# Antibody Fv designs against a putative pre-16S rRNA nuclease

The target was a putative pre-16S rRNA nuclease from the Bacteroidota/Chlorobiota group, or possibly one domain of it.

Target sequence: MDSSQPRIAAVDYGTRRVGLAVTDPLRLFAQPLGAFPPDEAVRQLQRLHERDGLATVVVGWPLLEDGTEGKATRRVEPFVGRLRNVLPGVVVVKQDERYTSQRAAEALVVAGVRKKARREKGRLDAAAATLILQDYLDEGGRE

Starting Fv, numbered sequentially along each chain: VH: EVQLQESGPSLVKPSQTLSLTCSVTGDSITKYVSNWIRKFPGNKLEYMGYIAVDGATAYSPSLKSRISITRDTSKNQHYLQLNSVTSEDTATYYCASMEAYKGIMRDYWGQGTTLTVSS VL: DIVMTQSHKFMSTSVGHRVSITCKASQDIGKYLAWYQQKPGQSPKLLIYWASTRATGVPDRFTGSGSGTDFTLTISNVQSEDLADYFCQQMNSWPLTFGGGTKLEIK

The predicted pose of the binder on its target:
Amino acid sequence: MDSSQPRIAAVDYGTRRVGLAVTDPLRLFAQPLGAFPPDEAVRQLQRLHERDGLATVVVGWPLLEDGTEGKATRRVEPFVGRLRNVLPGVVVVKQDERYTSQRAAEALVVAGVRKKARREKGRLDAAAATLILQDYLDEGGRE
Amino acid sequence: EVQLQESGPSLVKPSQTLSLTCSVTGDSITKYVSNWIRKFPGNKLEYMGYIAVDGATAYSPSLKSRISITRDTSKNQHYLQLNSVTSEDTATYYCASMEAYKGIMRDYWGQGTTLTVSS
Amino acid sequence: DIVMTQSHKFMSTSVGHRVSITCKASQDIGKYLAWYQQKPGQSPKLLIYWASTRATGVPDRFTGSGSGTDFTLTISNVQSEDLADYFCQQMNSWPLTFGGGTKLEIK
Repeated sequence: MDSSQPRIAAVDYGTRRVGLAVTDPLRLFAQPLGAFPPDEAVRQLQRLHERDGLATVVVGWPLLEDGTEGKATRRVEPFVGRLRNVLPGVVVVKQDERYTSQRAAEALVVAGVRKKARREKGRLDAAAATLILQDYLDEGGRE
Repeated sequence: EVQLQESGPSLVKPSQTLSLTCSVTGDSITKYVSNWIRKFPGNKLEYMGYIAVDGATAYSPSLKSRISITRDTSKNQHYLQLNSVTSEDTATYYCASMEAYKGIMRDYWGQGTTLTVSS
Repeated sequence: DIVMTQSHKFMSTSVGHRVSITCKASQDIGKYLAWYQQKPGQSPKLLIYWASTRATGVPDRFTGSGSGTDFTLTISNVQSEDLADYFCQQMNSWPLTFGGGTKLEIK
């Protein structure tokens, strides 16, 4: 019953594609896992939990610029509920992502990724999830 | 500069509990993953476990029922407790602090302390 | 647990030469491999992480390569201070596991 759960994962939710990132087992780095349809993203997280152990899933929380909730957070909220139901014992937290998509796009430009040549949708979604997770780690990993 | 020092007994009898302290200076332990690693006679390394920045622990499955890692942030120390030791626990024990800030991994190690388990 | 195998327990070389130390994982670990150096009487020290990224202060004569299951640490222009044990470690899955080590001797 006492298994270690060293991993933290992050989610950048979209209705067609969900970006996923996961930490290494020491929780030092955020690493992209990929972008998947929502049902497959859940299966990926379940497999990770079964294989390695998840302590926390960090869900990007798309607040409006003034810090209030709106249409985007209402779309993400059912997915948060789903994760809590299918990942028993895993803490699901919401992480402010107001500027994450811009930072992800900027990171890809700095890395020299050409916009159209690199399947931009999948790379941007996974990069956004990675930035969400890295922000969480940099802020001290609140539980 | 972050510096680490292990302290504790150098000799323990079988069935006793090993308790080691890692004292850290130069920065707060709350910024690092705090780790215990040991090196056996014969040069083999084992990753025993850690306590993460947020206080959560992870232990090697081979040690899970016997190991405990804790910390005291006010003293800037973390601790290893290993119950029911045998001669197979004879090793040099290291504490290590690890971070990955802005994509750069850094490690800081103590000098190591040799423990012998002997009757 | 992922078993990490370093097939050569000992290797010898001379100053100025090139040496390659190999490490094989029992399953695919992507690029999630680190190399540690431990000089006589010292603690381990990180040399390489993510298979090929040098840690801070590591000379560029140390290079890491490989992905999947086969990894190599190459030391070019070997110096006398490179006398050490070299360990690979996978960072793909818990528990983290080390290779058995390779002791590099300088003639």

All structures and outcomes described here came from computation, and no affinity was measured.

## 1. VH Tyr101Arg + VL Trp94Phe

In the starting design, VH Tyr101 in CDR-H3 had no consistent contact with the target, while VL Trp94 in CDR-L3 lay against target Pro6 and Pro25. The pair of replacements was predicted to be strongly deleterious, and the start remained the working design.

No reliable binding mode emerged, so there were no new contacts to inspect. The smaller phenylalanine ring may have covered the prolines less well, or the added charge may have been poorly accommodated, but neither effect was tested alone.

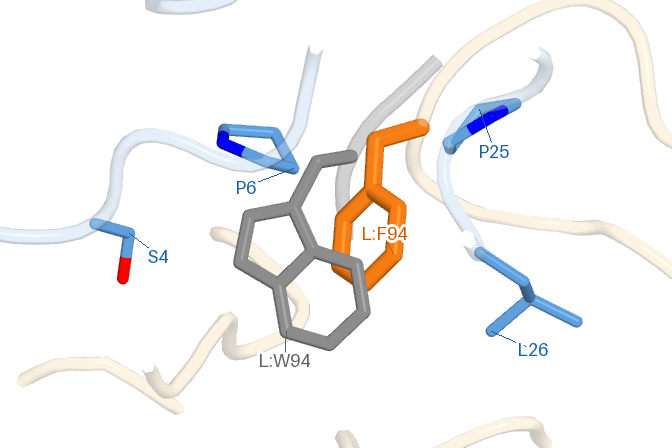
VL Trp94Phe near target Ser4, Pro6, Pro25 and Leu26, with the old side chain in gray, the new one in orange and the target's residues in blue. These views use one predicted model apiece and draw its polar contacts as dashes; the text goes by what most predictions agree on, which may be fewer bonds.

## 2. VH Val33Leu + VL Tyr49His

VH Val33 in CDR-H1 rested on target Leu28, and the framework residue VL Tyr49 grazed target Phe29. Replacing both was computed to be highly unfavorable, and neither change was kept.

The Fv could not be placed on the target with confidence. A longer leucine might have crowded Leu28, and a more polar histidine might have suited Phe29 less well. Either or both could have been responsible.

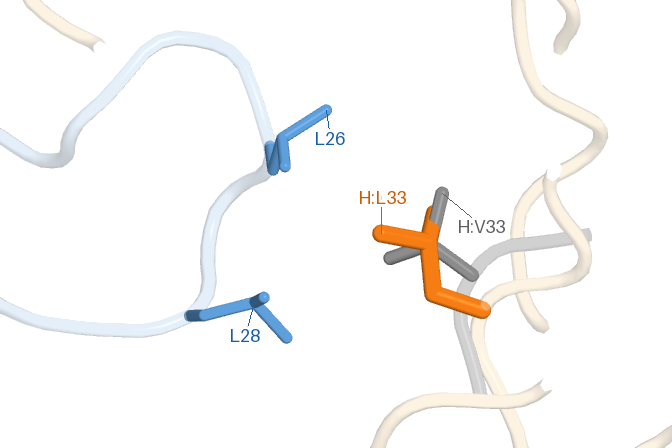
VH Val33Leu beside target Leu26 and Leu28.

## 3. VH Tyr50Phe + VL Ser93Asn

VH Tyr50 in CDR-H2 hydrogen-bonded to the backbone of target Pro25 and packed against Pro25 and Leu26. VL Ser93 in CDR-L3 only brushed target Arg7, Pro25 and Asp52. This design was predicted to be neutral and was not adopted.

Lacking the hydroxyl, Phe50 lost the hydrogen bond, and its ring sat against target Pro6 and Leu26. Asn93 stayed peripheral, adding a faint contact with target Arg51. The bond to Pro25 therefore seemed dispensable in this pose.

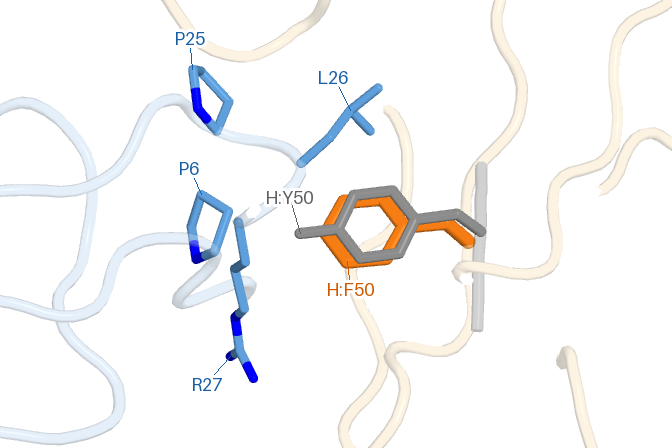
VH Tyr50Phe with target Pro6, Pro25, Leu26 and Arg27.

## 4. VH Glu99Tyr + VL Tyr32Ile

VH Glu99 in CDR-H3 made marginal contact with target Leu28, and VL Tyr32 in CDR-L1 leaned on Gln31, in a strand of the target. Together the replacements were computed to be strongly favorable, and this became the working design.

Tyr99 and Ile32 touched the same residues as their predecessors, but the Fv shifted on the target. VH Val33 gained packing on target Leu26, VH Tyr50 bonded to the backbone of target Gln5, and VH Ala56 settled against Gln5. In exchange, VH Tyr47 left Leu26, VH Asp54 lost a salt bridge to target Arg27, and VH Tyr59 lost a backbone hydrogen bond to target Ser4. Removing a charge near a hydrophobic residue, or a bulky ring near Gln31, may have allowed a better overall fit. Their separate contributions remained unknown.

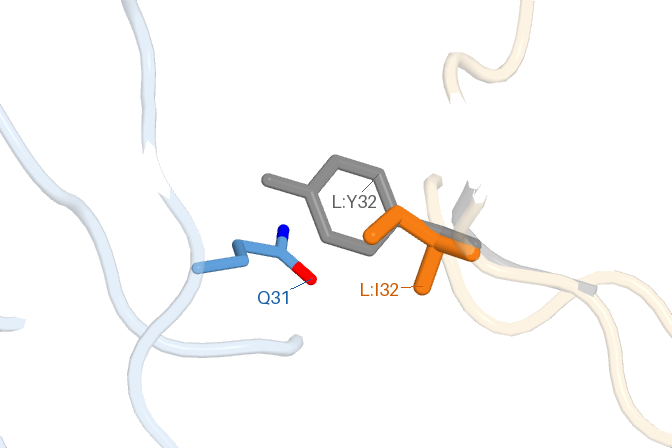
VL Tyr32Ile at target Gln31, with the old binder laid onto the new pose.

## 5. VH Gly103Pro + VL Asn92His

VH Gly103 in CDR-H3 lightly touched Gln134 on a target helix, and VL Asn92 in CDR-L3 formed a backbone hydrogen bond to target Arg7. The prediction for this design was strongly deleterious, so the working design stood.

His92 preserved the backbone bond, while Pro103 made no persistent contact. The neighboring VH Lys102 lost its backbone hydrogen bond to target Asp138 and ended up near target Arg103, another positive charge. Proline restricts the backbone far more than glycine and plausibly distorted CDR-H3, although a cost from the histidine could not be excluded.

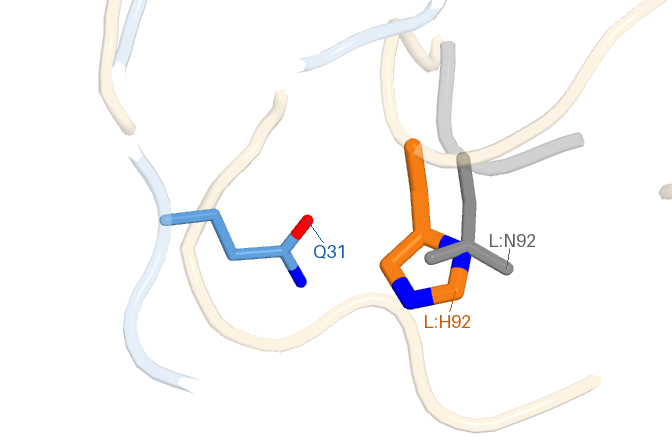
VL Asn92His near target Gln31.

## 6. VH Asp54Ser

In the working design, VH Asp54 in CDR-H2 hydrogen-bonded to target Gln5 and lay against Glu143 at the target's C terminus. The replacement was predicted to be beneficial and was carried forward.

Ser54 stayed against Glu143 but gave up the bond to Gln5. VH Tyr50 gained a hydrogen bond to target Ser4, and VH Ala56 no longer packed on Gln5. The likely explanation was electrostatic: with its earlier salt bridge gone, the aspartate had been sitting beside another acid, and a neutral serine would relieve that repulsion.

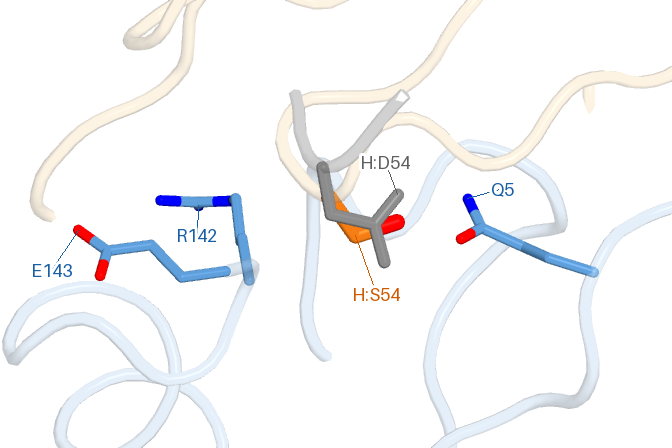
VH Asp54Ser among target Gln5, Arg142 and Glu143.

## 7. VH Ala58Gly + VL Ser93Tyr

VH Ala58 in CDR-H2 packed against target Ser4, while VL Ser93 skimmed target Arg7 and Pro25. The combination was computed to be favorable, and both replacements entered the working design.

Gly58 only grazed target Ser3 and Ser4, and Tyr93 loosely touched Arg7, Pro25 and Arg51. The clearer changes lay elsewhere: VL Asn92 gained hydrogen bonds to target Arg7 and Gln31, while VH Tyr50 lost its bond to the Pro25 backbone. The benefit may have come indirectly through better placement of Asn92, but it could not be assigned to either replacement.

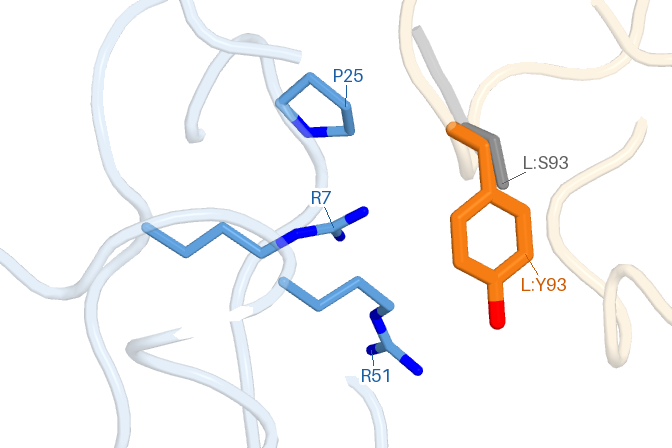
VL Ser93Tyr with target Arg7, Pro25 and Arg51.

## 8. VL Leu96Pro

VL Leu96 in CDR-L3 packed against Leu26 in a target loop. Proline here was predicted to be deleterious, and the leucine was retained.

Pro96 had no lasting contact with the target, and VL Trp50 in CDR-L2 lost its packing on target Gln31. The short proline ring probably could not reach Leu26, leaving a hydrophobic patch less covered, and it may also have altered the shape of CDR-L3.

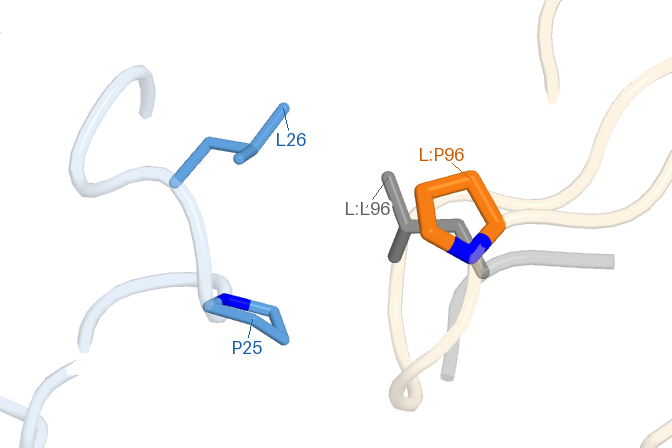
VL Leu96Pro beside target Pro25 and Leu26.

## 9. VH Ala100Gly + VH Tyr101Phe

In CDR-H3, VH Ala100 touched target Leu28 and made a backbone hydrogen bond to target Arg142. VH Tyr101 by now rested on target Asp138. The computed effect of replacing both was neutral, leaving the working design unchanged.

Gly100 lost the Leu28 contact but kept the backbone bond, and Phe101 still lay on Asp138. Apparently neither the alanine methyl nor the tyrosine hydroxyl was essential.

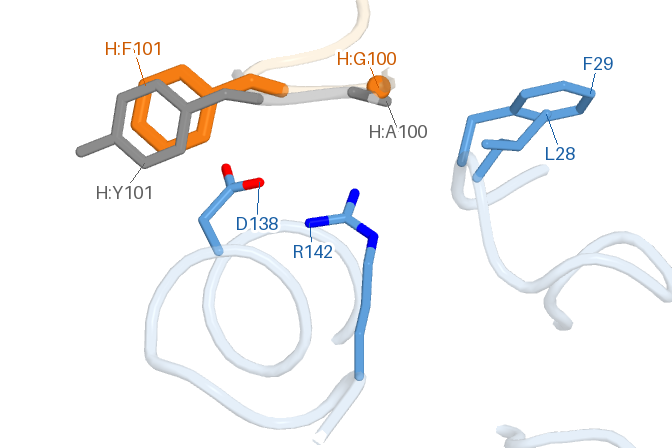
VH Ala100Gly + VH Tyr101Phe with target Leu28, Phe29, Asp138 and Arg142.

## 10. VH Ala100Leu

This replacement enlarged VH Ala100, which packed on target Leu28 and bonded through its backbone to target Arg142. It was predicted to be neutral, and alanine stayed.

Leu100 kept those interactions and also reached target Phe29. VL Ile32 gained packing on target Asp24 and Phe29, as did VL Met91 on Phe29. The contacts did not explain why this brought no gain. With glycine also tolerated, the backbone bond seemed to matter more at position 100 than side-chain size.

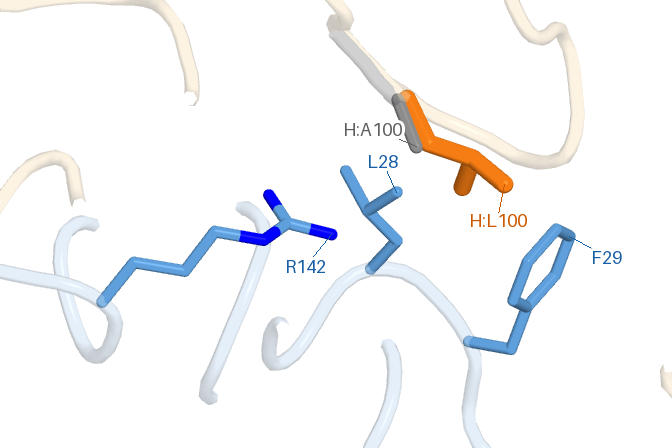
VH Ala100Leu near target Leu28, Phe29 and Arg142.

## 11. VL Tyr93Phe

VL Tyr93 made only glancing contact with target Arg7, Pro25 and Arg51. Removing its hydroxyl was computed to make no appreciable difference, and the change was not kept.

Phe93 still brushed Arg7 and Pro25 but no longer reached Arg51, suggesting that this outlying contact contributed little.

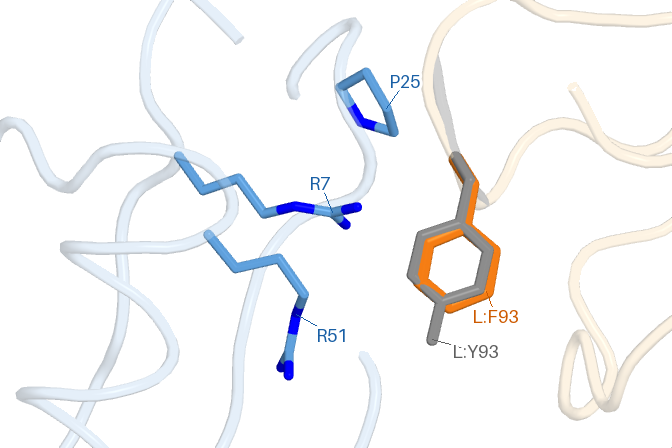
VL Tyr93Phe alongside target Arg7, Pro25 and Arg51.

## 12. VH Tyr59Met

VH Tyr59 in CDR-H2 was linked to target Ser3 by a hydrogen bond between the two backbones. Methionine was predicted to be neutral, so the working design kept its tyrosine.

Met59 formed the same bond. Because the interaction used only main-chain atoms, the ring was probably unnecessary for it.

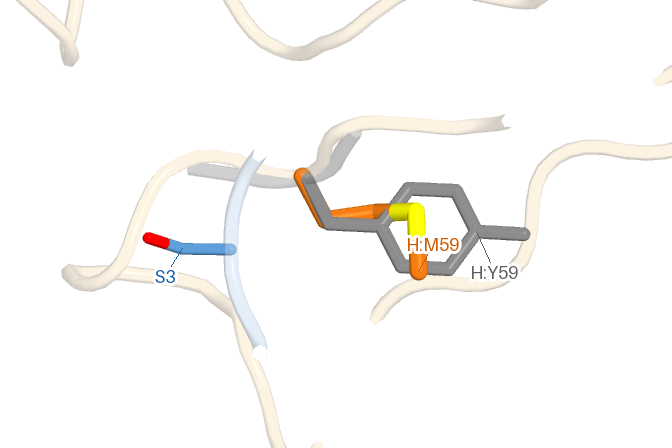
VH Tyr59Met next to target Ser3.

## 13. VH Met98Leu + VL Ile32Ser

VH Met98 in CDR-H3 lay against target Leu28, and VL Ile32 against target Gln31. The two replacements were computed to be neutral overall and were not carried forward.

Leu98 maintained the hydrophobic contact with Leu28. Ser32 exchanged packing for a hydrogen bond to Gln31, while VL Asn92 lost its side-chain bond to target Arg7. These changes may have balanced out, since glutamine offers both a surface to pack on and an amide to bond with.

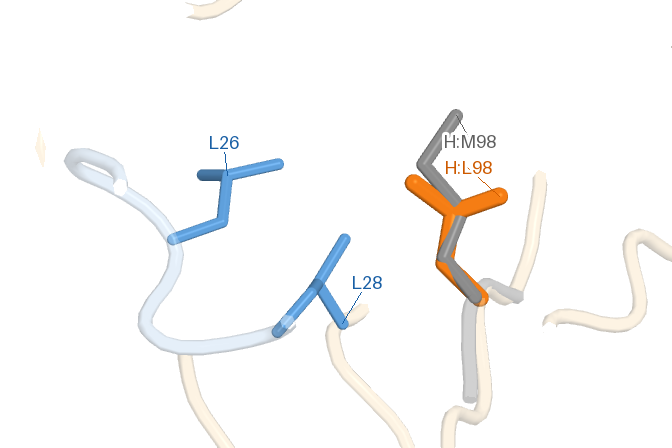
VH Met98Leu with target Leu26 and Leu28.

## 14. VH Tyr101His + VL Ile32Leu

VH Tyr101 packed on target Asp138, and VL Ile32 on target Gln31. For this design the predicted effect was neutral, and neither replacement was adopted.

His101 and Leu32 kept the same partners, although VH Met98 lost its packing on target Leu28. Another flat ring and another branched aliphatic side chain evidently served about as well as the residues they replaced.

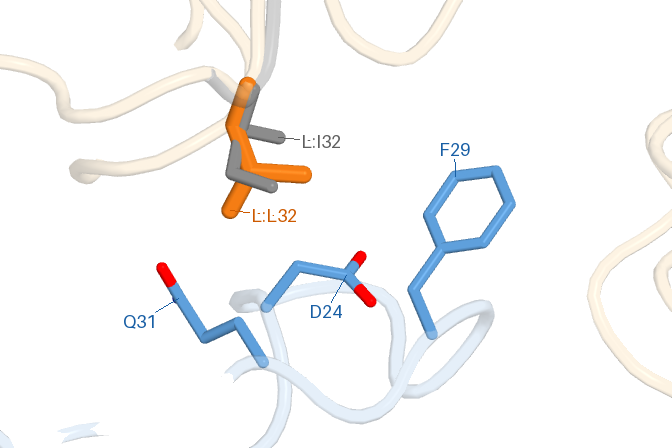
VL Ile32Leu near target Asp24, Phe29 and Gln31.

## Final design

The best design overall was design 7, carrying VH Asp54Ser + VH Ala58Gly + VH Glu99Tyr + VL Tyr32Ile + VL Ser93Tyr. Relative to the start, this set was computed to be strongly favorable, and its interface was predicted with confidence.

Final sequence: VH: EVQLQESGPSLVKPSQTLSLTCSVTGDSITKYVSNWIRKFPGNKLEYMGYIAVSGATGYSPSLKSRISITRDTSKNQHYLQLNSVTSEDTATYYCASMYAYKGIMRDYWGQGTTLTVSS VL: DIVMTQSHKFMSTSVGHRVSITCKASQDIGKILAWYQQKPGQSPKLLIYWASTRATGVPDRFTGSGSGTDFTLTISNVQSEDLADYFCQQMNYWPLTFGGGTKLEIK

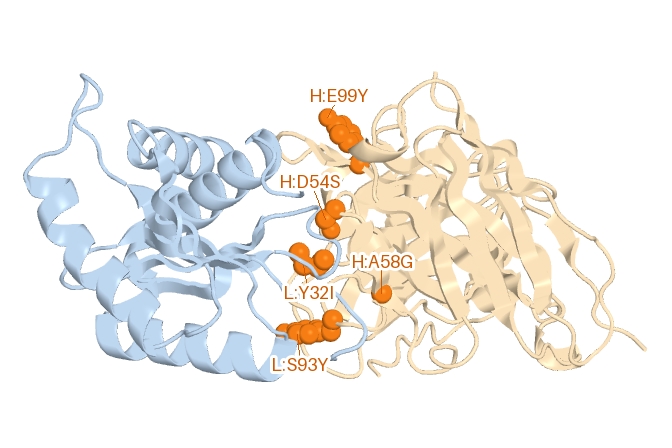
The whole final complex, with the target in pale blue, the binder in pale orange and the side chains that differ from the start as orange spheres.

## What the predictions favored

The predictions favored hydrophobic cover over the target's Leu26, Leu28 and Phe29 loop. VH Val33, VH Tyr50 and VL Leu96 covered Leu26. VH Met98, Ala100 and Met105 met Leu28, while VH Met105, VL Tyr49 and VL Trp50 met Phe29. Extra packing from VH 100 added no predicted benefit.

Polar contacts surrounded this core. VL Asn92 bonded to target Arg7 and Gln31, and VH Tyr50, VH Tyr59 and VL Trp94 held the target's Ser3 to Gln5 segment. The CDR-H3 backbone bonded to target Asp138 and Arg142. A small neutral residue was preferred to an acid at VH 54, beside target Glu143. Tyrosine, phenylalanine or histidine served at VH 101, isoleucine, leucine or serine at VL 32, and tyrosine or phenylalanine at VL 93.

The clearest replacement to avoid was proline at VL 96. The predictions also strongly disfavored VH Tyr101Arg + VL Trp94Phe and VH Val33Leu + VL Tyr49His in the starting design, and VH Gly103Pro + VL Asn92His in the shifted pose, though each was tested only as a pair.